The target was a transcriptional regulator-like protein from Leptospirillum: MRKVVIQVENLEKGLNRFKTAWETGEPQGEFVTFDSVEVLLKTITTKRWELLRVLQKNGPMGIRPLARLLGRDVKNVHSDIQPLKEIGLIEDHENGVWVPFDQIESHIVLASVA

The starting binder was a 123-residue nanobody, numbered sequentially along its chain: EVQLVESGGGLVQPGGSLTLSCAASGFTLIGELTAWYRQAPGKKRELVAGIESDDDPRYMDSVKGRFTISRDNAKNSVYLQMNSLRAEDTAVYYCATFFVLMTPAVGYMRSLWGQGTLVTVSS

The two are predicted to dock like this:
């Protein structure tokens, strides 16, 4: 089972924690860290989240079959895939694309600031 | 399918030698930091040796001069040559790689570990 954690954290702090784990040899797993909630919401829109869910559930496929499943225009699906590939949530696979994770967790903390 | 497979562990006498291998499949080791770790029973895991692209290898003090880490890009593998083995080198040895993909505002960070190979140094 392969799991990735989507989280919001100061990106420099997250990278430093990752580097420290390298020196100690502590297994860290996989995560996608967004510098802010605003960046997360701009990157993983509602349509892109649905794209991730459908692709993860159905396995590797080409962009045309994926657009058909989503009921969306192929050009728009292609445009949504590119940002998700840039952050590691979608990968190329033989004759198509896929979500390489069995589970995607989201840990977003909205802390009160009075 | 992305994985690391270690091999080459076994039982050896003090002063002996072993070569450990770490083969990557499903991705290239080029551009990734690859390292060997070891963990003896009841002890913390420790970094033994590390290598990336063209940088000089790094070693823990107790293995300098005895161990050599190397990479074979054509075989997509990393090796640990262990010479002059001592009883304190007895441990499970792990191969691991580390990968980072960054934009100014988003980072994907991955570590990948092998299952380990046992090295026993005993008379």
């Amino acid at each position: 089972m392969r799991k990735v954690v989507i989280q919001v954290e100061n990106l420099e702090k997250g990278l430093n924690r990752f580097k420290t784990a390298w020196e100690t040899g502590e297994p860290q797993g996989e995560f996608v860290t967004f510098d802010s909630v605003e960046v997360l919401l701009k990157t993983i829109t509602t349509k892109r989240w649905e794209l991730l869910r459908v692709l993860q559930k159905n396995g590797p496929m080409g962009i045309r079959p994926l657009a058909r499943l989503l009921g969306r225009d192929v050009k728009n699906v292609h445009s949504d895939i590119q940002p998700l590939k840039e952050i590691g949530l979608i990968e190329d696979h033989e004759n198509g694309v896929w979500v390489p994770f069995d589970q995607i967790e989201s840990h977003i903390v909205l802390a009160s600031v009075a | 399918e992305v994985q690391l497979v270690e091999s080459g562990g076994g039982l050896v006498q003090p002063g002996g030698s072993l070569t450990l291998s770490c083969a990557a499949s499903g991705f290239t080791l080029i551009g990734e930091l690859t390292a060997w770790y070891r963990q003896a029973p009841g002890k913390k895991r420790e970094l033994v040796a590390g290598i990336e692209s063209d940088d000089d290898p790094r070693y823990m003090d107790s293995v300098k001069g005895r161990f050599t880490i190397s990479r074979d890009n054509a075989k997509n593998s990393v090796y640990l040559q262990m010479n002059s083995l001592r009883a304190e080198d007895t441990a499970v040895y792990y191969c691991a790689t580390f990968f980072v993909l960054m934009t100014p505002a988003v980072g994907y960070m991955r570590s990948l570990w092998g299952q380990g190979t046992l090295v026993t140094v005993s008379s």

The site combined a target helix bearing Leu11, Leu15, Phe18 and Trp22 with a loop and strand running from Gly25 to Asp35. The binder's CDR3 loop paired with that strand, backbone to backbone, and laid hydrophobic side chains against the helix. Framework residues covered target Trp22, Gly25 and Pro27. Nothing was measured experimentally; all structures and binding effects were computational predictions.

## Design 1

Val100 went to Trp, Met102 to Val and Val106 to Gly. Val100 had touched target Leu15 and Phe18, Met102 target Leu11, and Val106 target Phe34 and Ile87. These mutations were predicted to weaken binding. No reliable pose emerged to explain why, and the starting nanobody remained the working design.

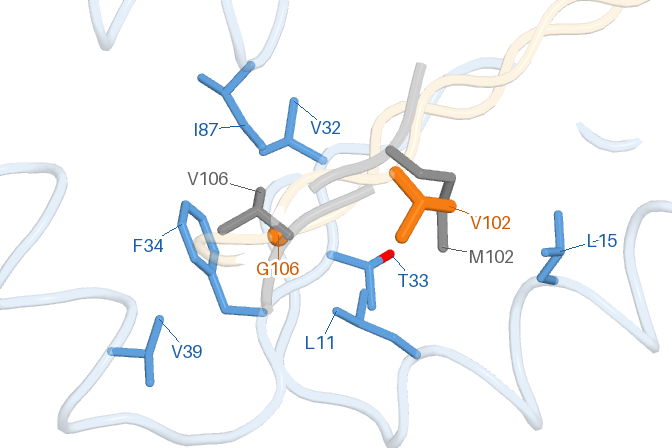
Val106 to Gly and Met102 to Val, with old side chains gray, new ones orange, and target residues, including Leu11, Phe34 and Ile87, blue. Only one of the repeated predictions is pictured each time, with dashes for its possible hydrogen bonds; some don't hold up in repeat predictions, and the text doesn't count them.

## Design 2

Ala105, which touched target Val39 and hydrogen-bonded backbone to backbone with target Asp35, went to Gly. Predicted affinity improved, making this the working design. Gly105 kept the backbone bond but lost the packing, and binder Tyr108 left target Gly88. These contacts did not explain the gain, though glycine may have eased the loop's conformation.

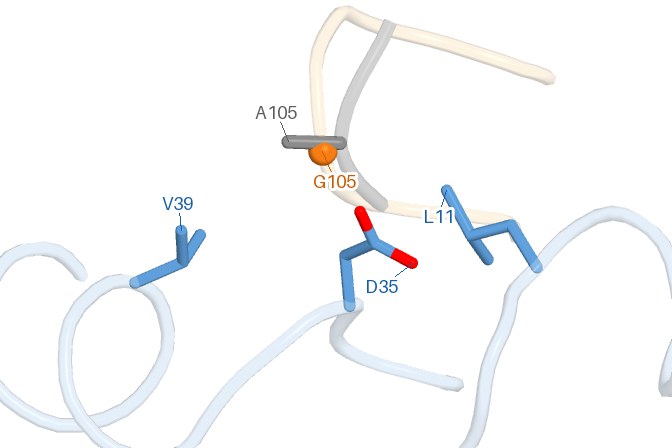
Ala105 to Gly, beside target Leu11, Asp35 and Val39.

## Design 3

Arg58 went to Glu, Val100 to Tyr and Gly107 to Tyr. Previously, Arg58 formed a salt bridge with target Glu23, Val100 touched target Leu15 and Phe18, and Gly107 paired with the backbone of target Thr33. The computed outcome was a greatly destabilized complex. The binder could not be placed reliably; the added rings may have crowded the interface.

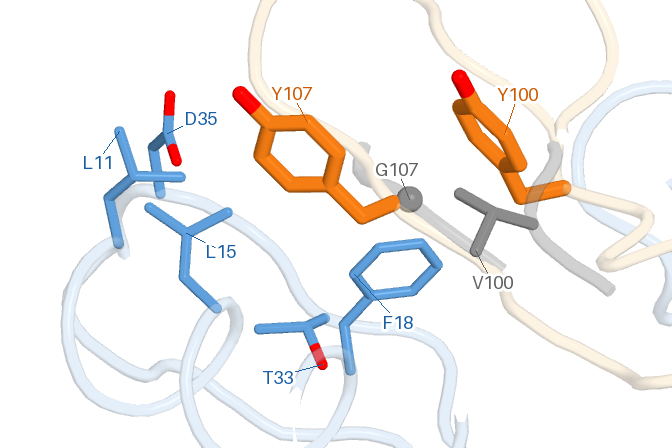
Gly107 to Tyr and Val100 to Tyr, near target Leu15, Phe18 and Thr33.

## Design 4

Thr34 went to Val, Arg58 to Lys, Arg110 to Glu and Ser111 to Thr. On the target, the old residues had respectively grazed Trp22, bridged to Glu23, touched Glu30, and bonded to the Gln28 and Gly29 backbone. The mutations left a far weaker predicted binder. Its pose was uncertain, and no single mutation could be blamed.

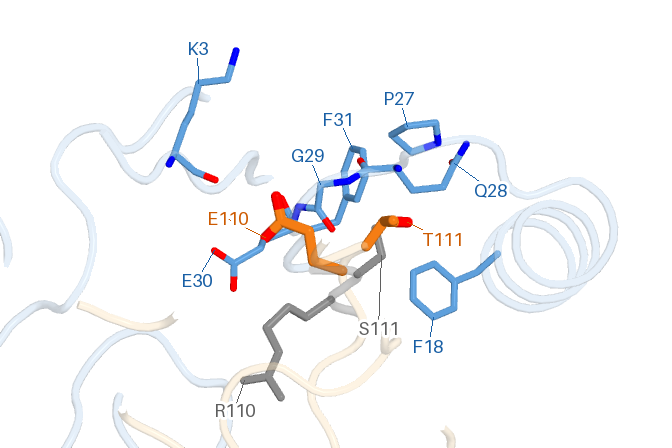
Ser111 to Thr and Arg110 to Glu, overlaid on the earlier pose near target Gln28, Gly29 and Glu30.

## Design 5

Ile51 went to Phe, Gly105 to Arg, Val106 to Ile and Ser111 to Asp. Ile51 had lacked a steady contact; the others had met target Asp35, Phe34 and Ile87, and Phe18, Gln28 and Gly29, respectively. Together, the mutations were predicted to strengthen binding, and all entered the working design.

Arg105 added a salt bridge to target Asp35 and a hydrogen bond to target Ser36, while Ile106 reached target Val39. Asp111 kept serine's hydrogen bonds and rested against target Pro27 and Gln28, and Phe51 brushed target Trp22. Fuller packing and charge pairing probably helped, but their contributions could not be separated.

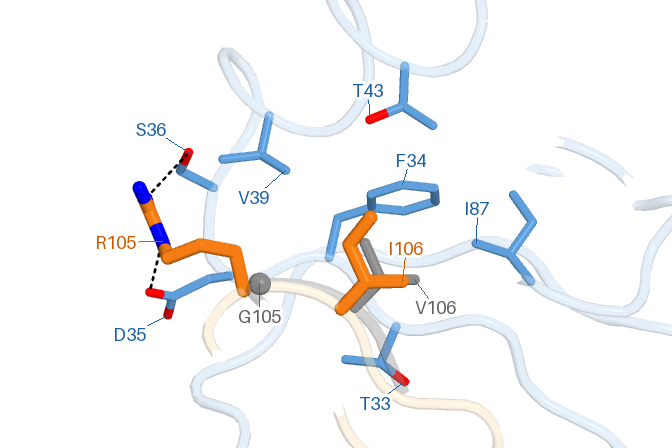
Val106 to Ile and Gly105 to Arg, beside target Phe34, Asp35, Ser36 and Val39.

## Design 6

Leu29 went to Val, Arg58 to Glu, Gly107 to Arg and Tyr108 to Leu. Leu29 had no steady partner, Arg58 met target Trp22 and Glu23, and Gly107 and Tyr108 hydrogen-bonded to target Thr33 and Glu30, respectively. Predicted affinity fell far below the working design's. Arg107 bridged to target Asp35, but binder Arg105 lost its packing there and Leu108 could not supply tyrosine's hydrogen bond. The losses may have outweighed the new contacts.

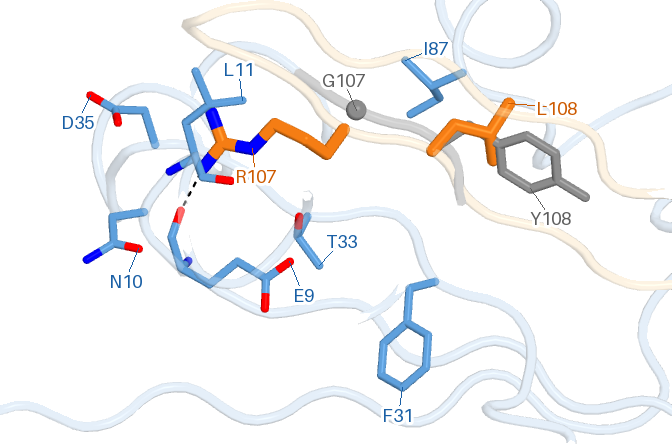
Gly107 to Arg and Tyr108 to Leu, near target Glu9, Thr33 and Asp35.

## Design 7

Phe51 went to Ile, Glu52 to Lys, Gly107 to Tyr and Tyr108 to Ala. The first two had lain by target Trp22, and the others had bonded to target Thr33 and Glu30. The modelled complex was strongly destabilized. Tyr107 reached target Gly14, but Ile51 and Lys52 had no steady contact, and Ala108 touched only target Val32. Lost side-chain contacts plausibly compounded the bulk at 107.

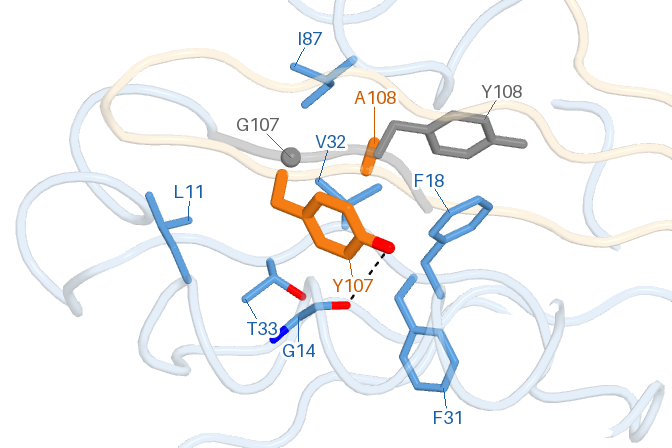
Gly107 to Tyr and Tyr108 to Ala, near target Gly14, Val32 and Thr33.

## Design 8

Gly107, the backbone partner of target Thr33, went to Tyr on its own. This left a weaker predicted binder. Tyr107 kept the pairing and bonded to target Gly14, yet binder Leu33, Arg58 and Val100 lost contacts with target Trp22, Glu23 and Leu15, respectively. Accommodating the ring probably shifted the binder against the helix, so a local gain came with distant costs.

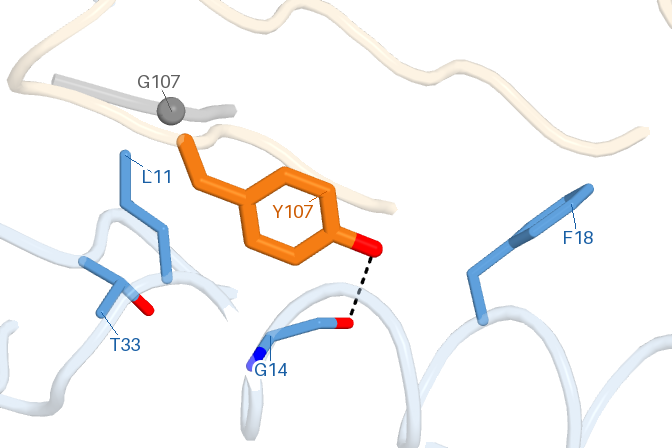
Gly107 to Tyr, beside target Leu11, Gly14, Phe18 and Thr33.

## Design 9

Glu52 went to Phe, Met102 to Asp, Gly107 to Arg and Tyr108 to Leu. Their respective target partners had been Trp22, Leu11, Thr33 and Glu30. The mutations were predicted to weaken binding greatly. No dependable pose resulted, though placing a charge beside hydrophobic target Leu11 was one plausible cost.

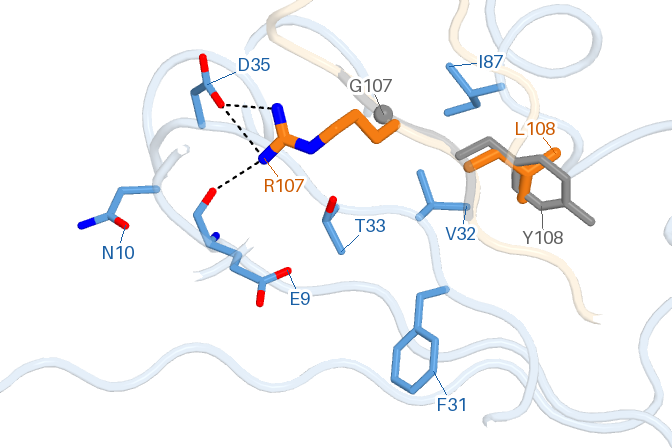
Gly107 to Arg and Tyr108 to Leu, with target Phe31, Thr33 and Asp35.

## Design 10

Asp111, which lay against target Pro27 and bonded to the target backbone at Gln28 and Gly29, went to Tyr. Predicted affinity declined sharply. Tyr111 still hydrogen-bonded to that loop, but its backbone no longer paired with target Gly29, and binder Tyr108 lost its bond to target Glu30. The ring seemed too large to preserve the alignment.

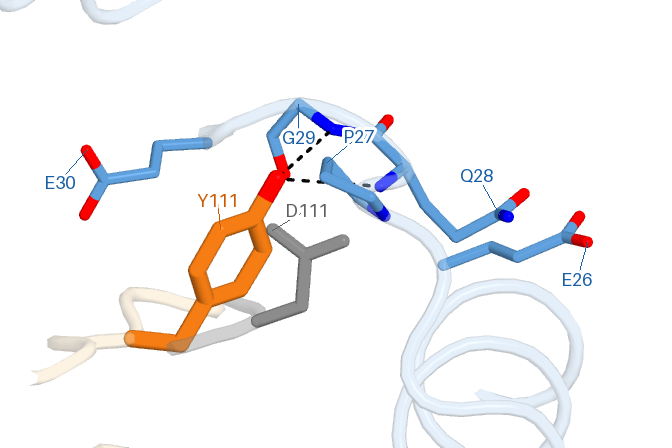
Asp111 to Tyr, beside target Pro27, Gln28, Gly29 and Glu30.

## Design 11

Phe98, nestled against target Phe18, Ala21 and Trp22, went to Asn. The predicted outcome was a much less stable complex. Of those partners Asn98 retained only Phe18, and binder Val100 and Met109 both left target Leu15. A small polar amide probably covered this hydrophobic patch poorly.

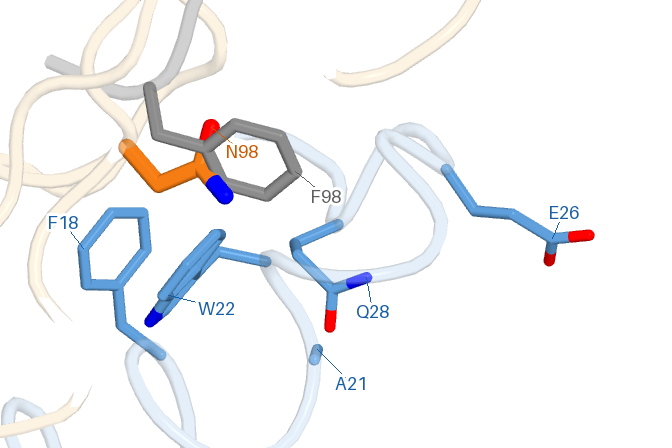
Phe98 to Asn, beside target Phe18, Ala21 and Trp22.

## Design 12

Phe98, on that same patch, went to Tyr. This made the nanobody a far weaker predicted binder. Tyr98 kept target Phe18 and Trp22 but lost target Ala21, and binder Leu33 slipped off target Trp22. The added hydroxyl may have lacked room or a hydrogen-bond partner, which can make even a conservative mutation costly.

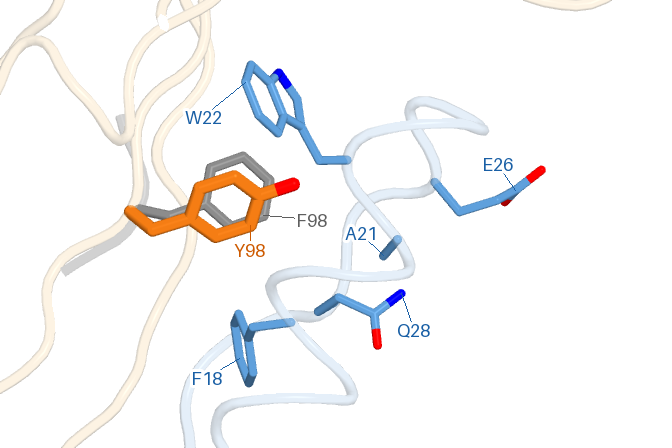
Phe98 to Tyr, beside target Phe18, Ala21 and Trp22.

## Design 13

Arg58 went to Glu, Gly107 to Tyr and Tyr108 to Leu, replacing partners of target Glu23, Thr33 and Glu30. The mutations weakened modelled binding. Glu58 only grazed target Trp22, Tyr107 met target Gly14, and Leu108 lay against target Val32 and Ile87. Binder Leu33 and Val100 changed partners as in design 8, suggesting a similar shift.

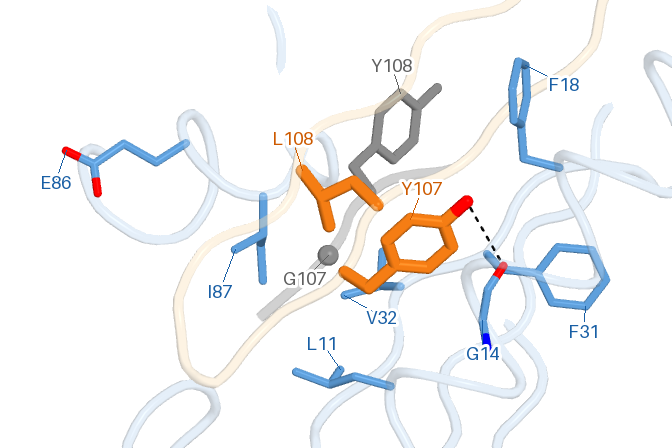
Gly107 to Tyr and Tyr108 to Leu, near target Gly14, Val32 and Ile87.

## Design 14

Asp111, bonded to target Gln28 and Gly29, went to Thr. Computed affinity dropped steeply from the working design's. There was no trustworthy pose to inspect, but threonine branches next to the backbone and may have fitted poorly where serine and aspartate had been accommodated.

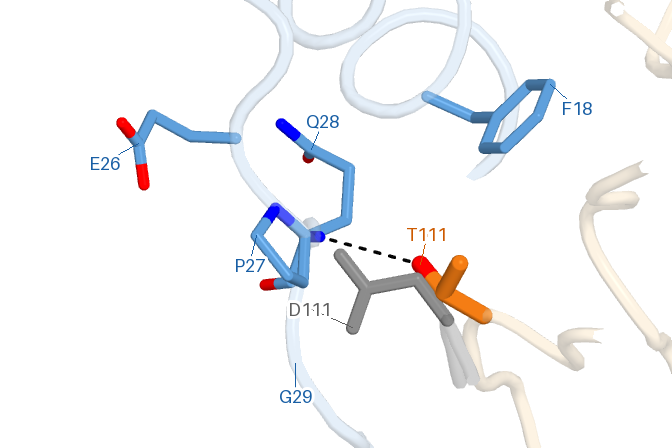
Asp111 to Thr, near target Phe18, Pro27, Gln28 and Gly29.

## Design 15

Arg58 went to Glu, Leu101 to Arg and Arg105 to Gly. Arg58 and Arg105 had formed salt bridges with target Glu23 and Asp35, whereas Leu101 had no steady contact. The predicted outcome was a more stable complex, and this became the working design.

Arg101 hydrogen-bonded to the backbone of target Glu86, Gly105 kept its backbone pairing, and Glu58 skimmed target Trp22. The new bond or glycine's flexibility may have helped. Neither salt bridge appeared essential, and Glu58, previously seen only in declining designs, was tolerated in this combination.

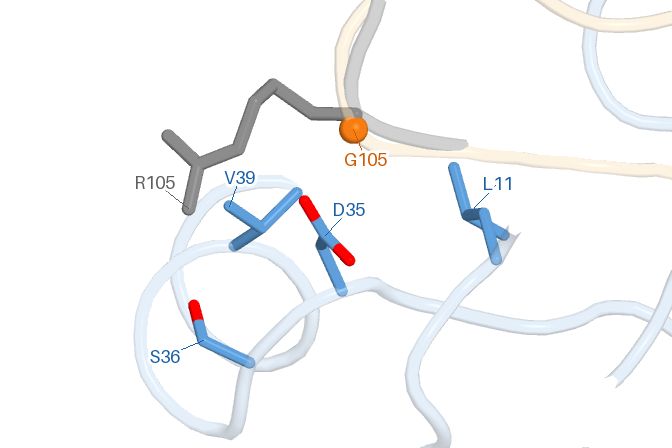
Arg105 to Gly, beside target Asp35, Ser36 and Val39.

## Design 16

Thr103 went to Ser, Tyr108 to Phe and Arg110 to Lys. Thr103 had grazed target Leu11, and the others had touched target Glu30, Tyr108 with a hydrogen bond. The result was a weaker predicted binder. Ser103 changed little, while Lys110 bridged to target Glu30 but sat near the like-charged target Arg2. Phe108 lacked tyrosine's bond and binder Arg101 lost its bond to target Glu86, either of which may have contributed.

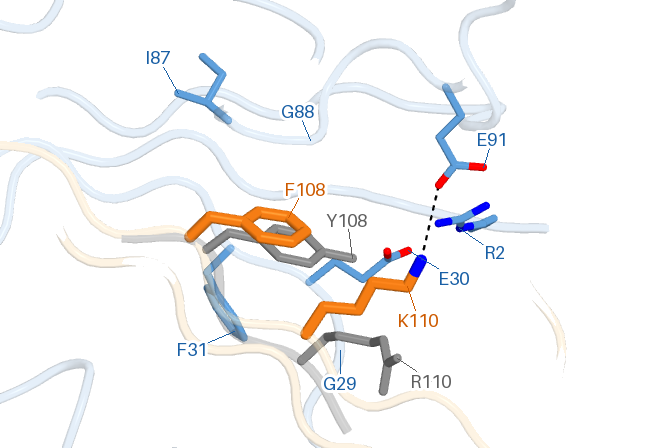
Tyr108 to Phe and Arg110 to Lys, near target Arg2, Glu30 and Gly88.

## What the predictions favored

Design 15 was the best overall, with a confidently modelled interface and far better predicted binding than the start: EVQLVESGGGLVQPGGSLTLSCAASGFTLIGELTAWYRQAPGKKRELVAGFESDDDPEYMDSVKGRFTISRDNAKNSVYLQMNSLRAEDTAVYYCATFFVRMTPGIGYMRDLWGQGTLVTVSS

It carried Ile51 to Phe, Arg58 to Glu, Leu101 to Arg, Ala105 to Gly, Val106 to Ile and Ser111 to Asp.

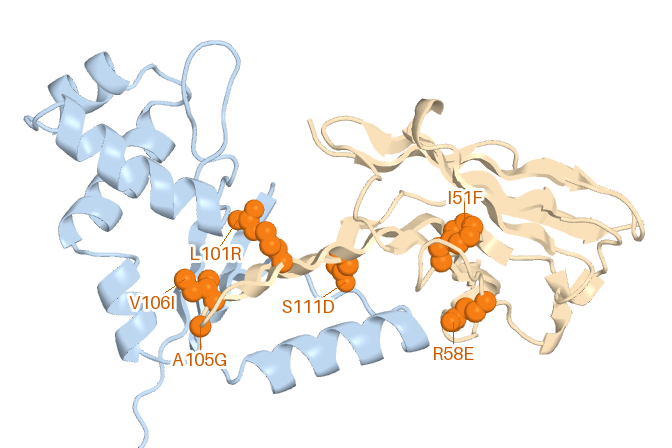
The final complex, with the target pale blue, the binder pale orange, and side chains that differed from the start as orange spheres.

The predictions favored a CDR3 whose backbone at 105, 107, 109 and 111 paired with target Asp35, Thr33, Phe31 and Gly29. Glycine suited 105 and 107, although 105 also accommodated arginine. Position 111 suited a small polar residue, aspartate or serine.

They also favored hydrophobic cover: binder Phe98 on target Ala21 and Trp22, binder Val100, Met102 and Met109 along the helix, and binder Ile106 against target Phe34, Val39 and Ile87. Hydrogen bonds from binder Tyr108 and Arg101 looked useful, though neither was tested alone.

The clearest things to avoid were asparagine or tyrosine at 98, tyrosine at 107, and threonine or tyrosine at 111. Overall, the predictions favored preserving backbone pairing and hydrophobic fit over adding bulk or salt bridges.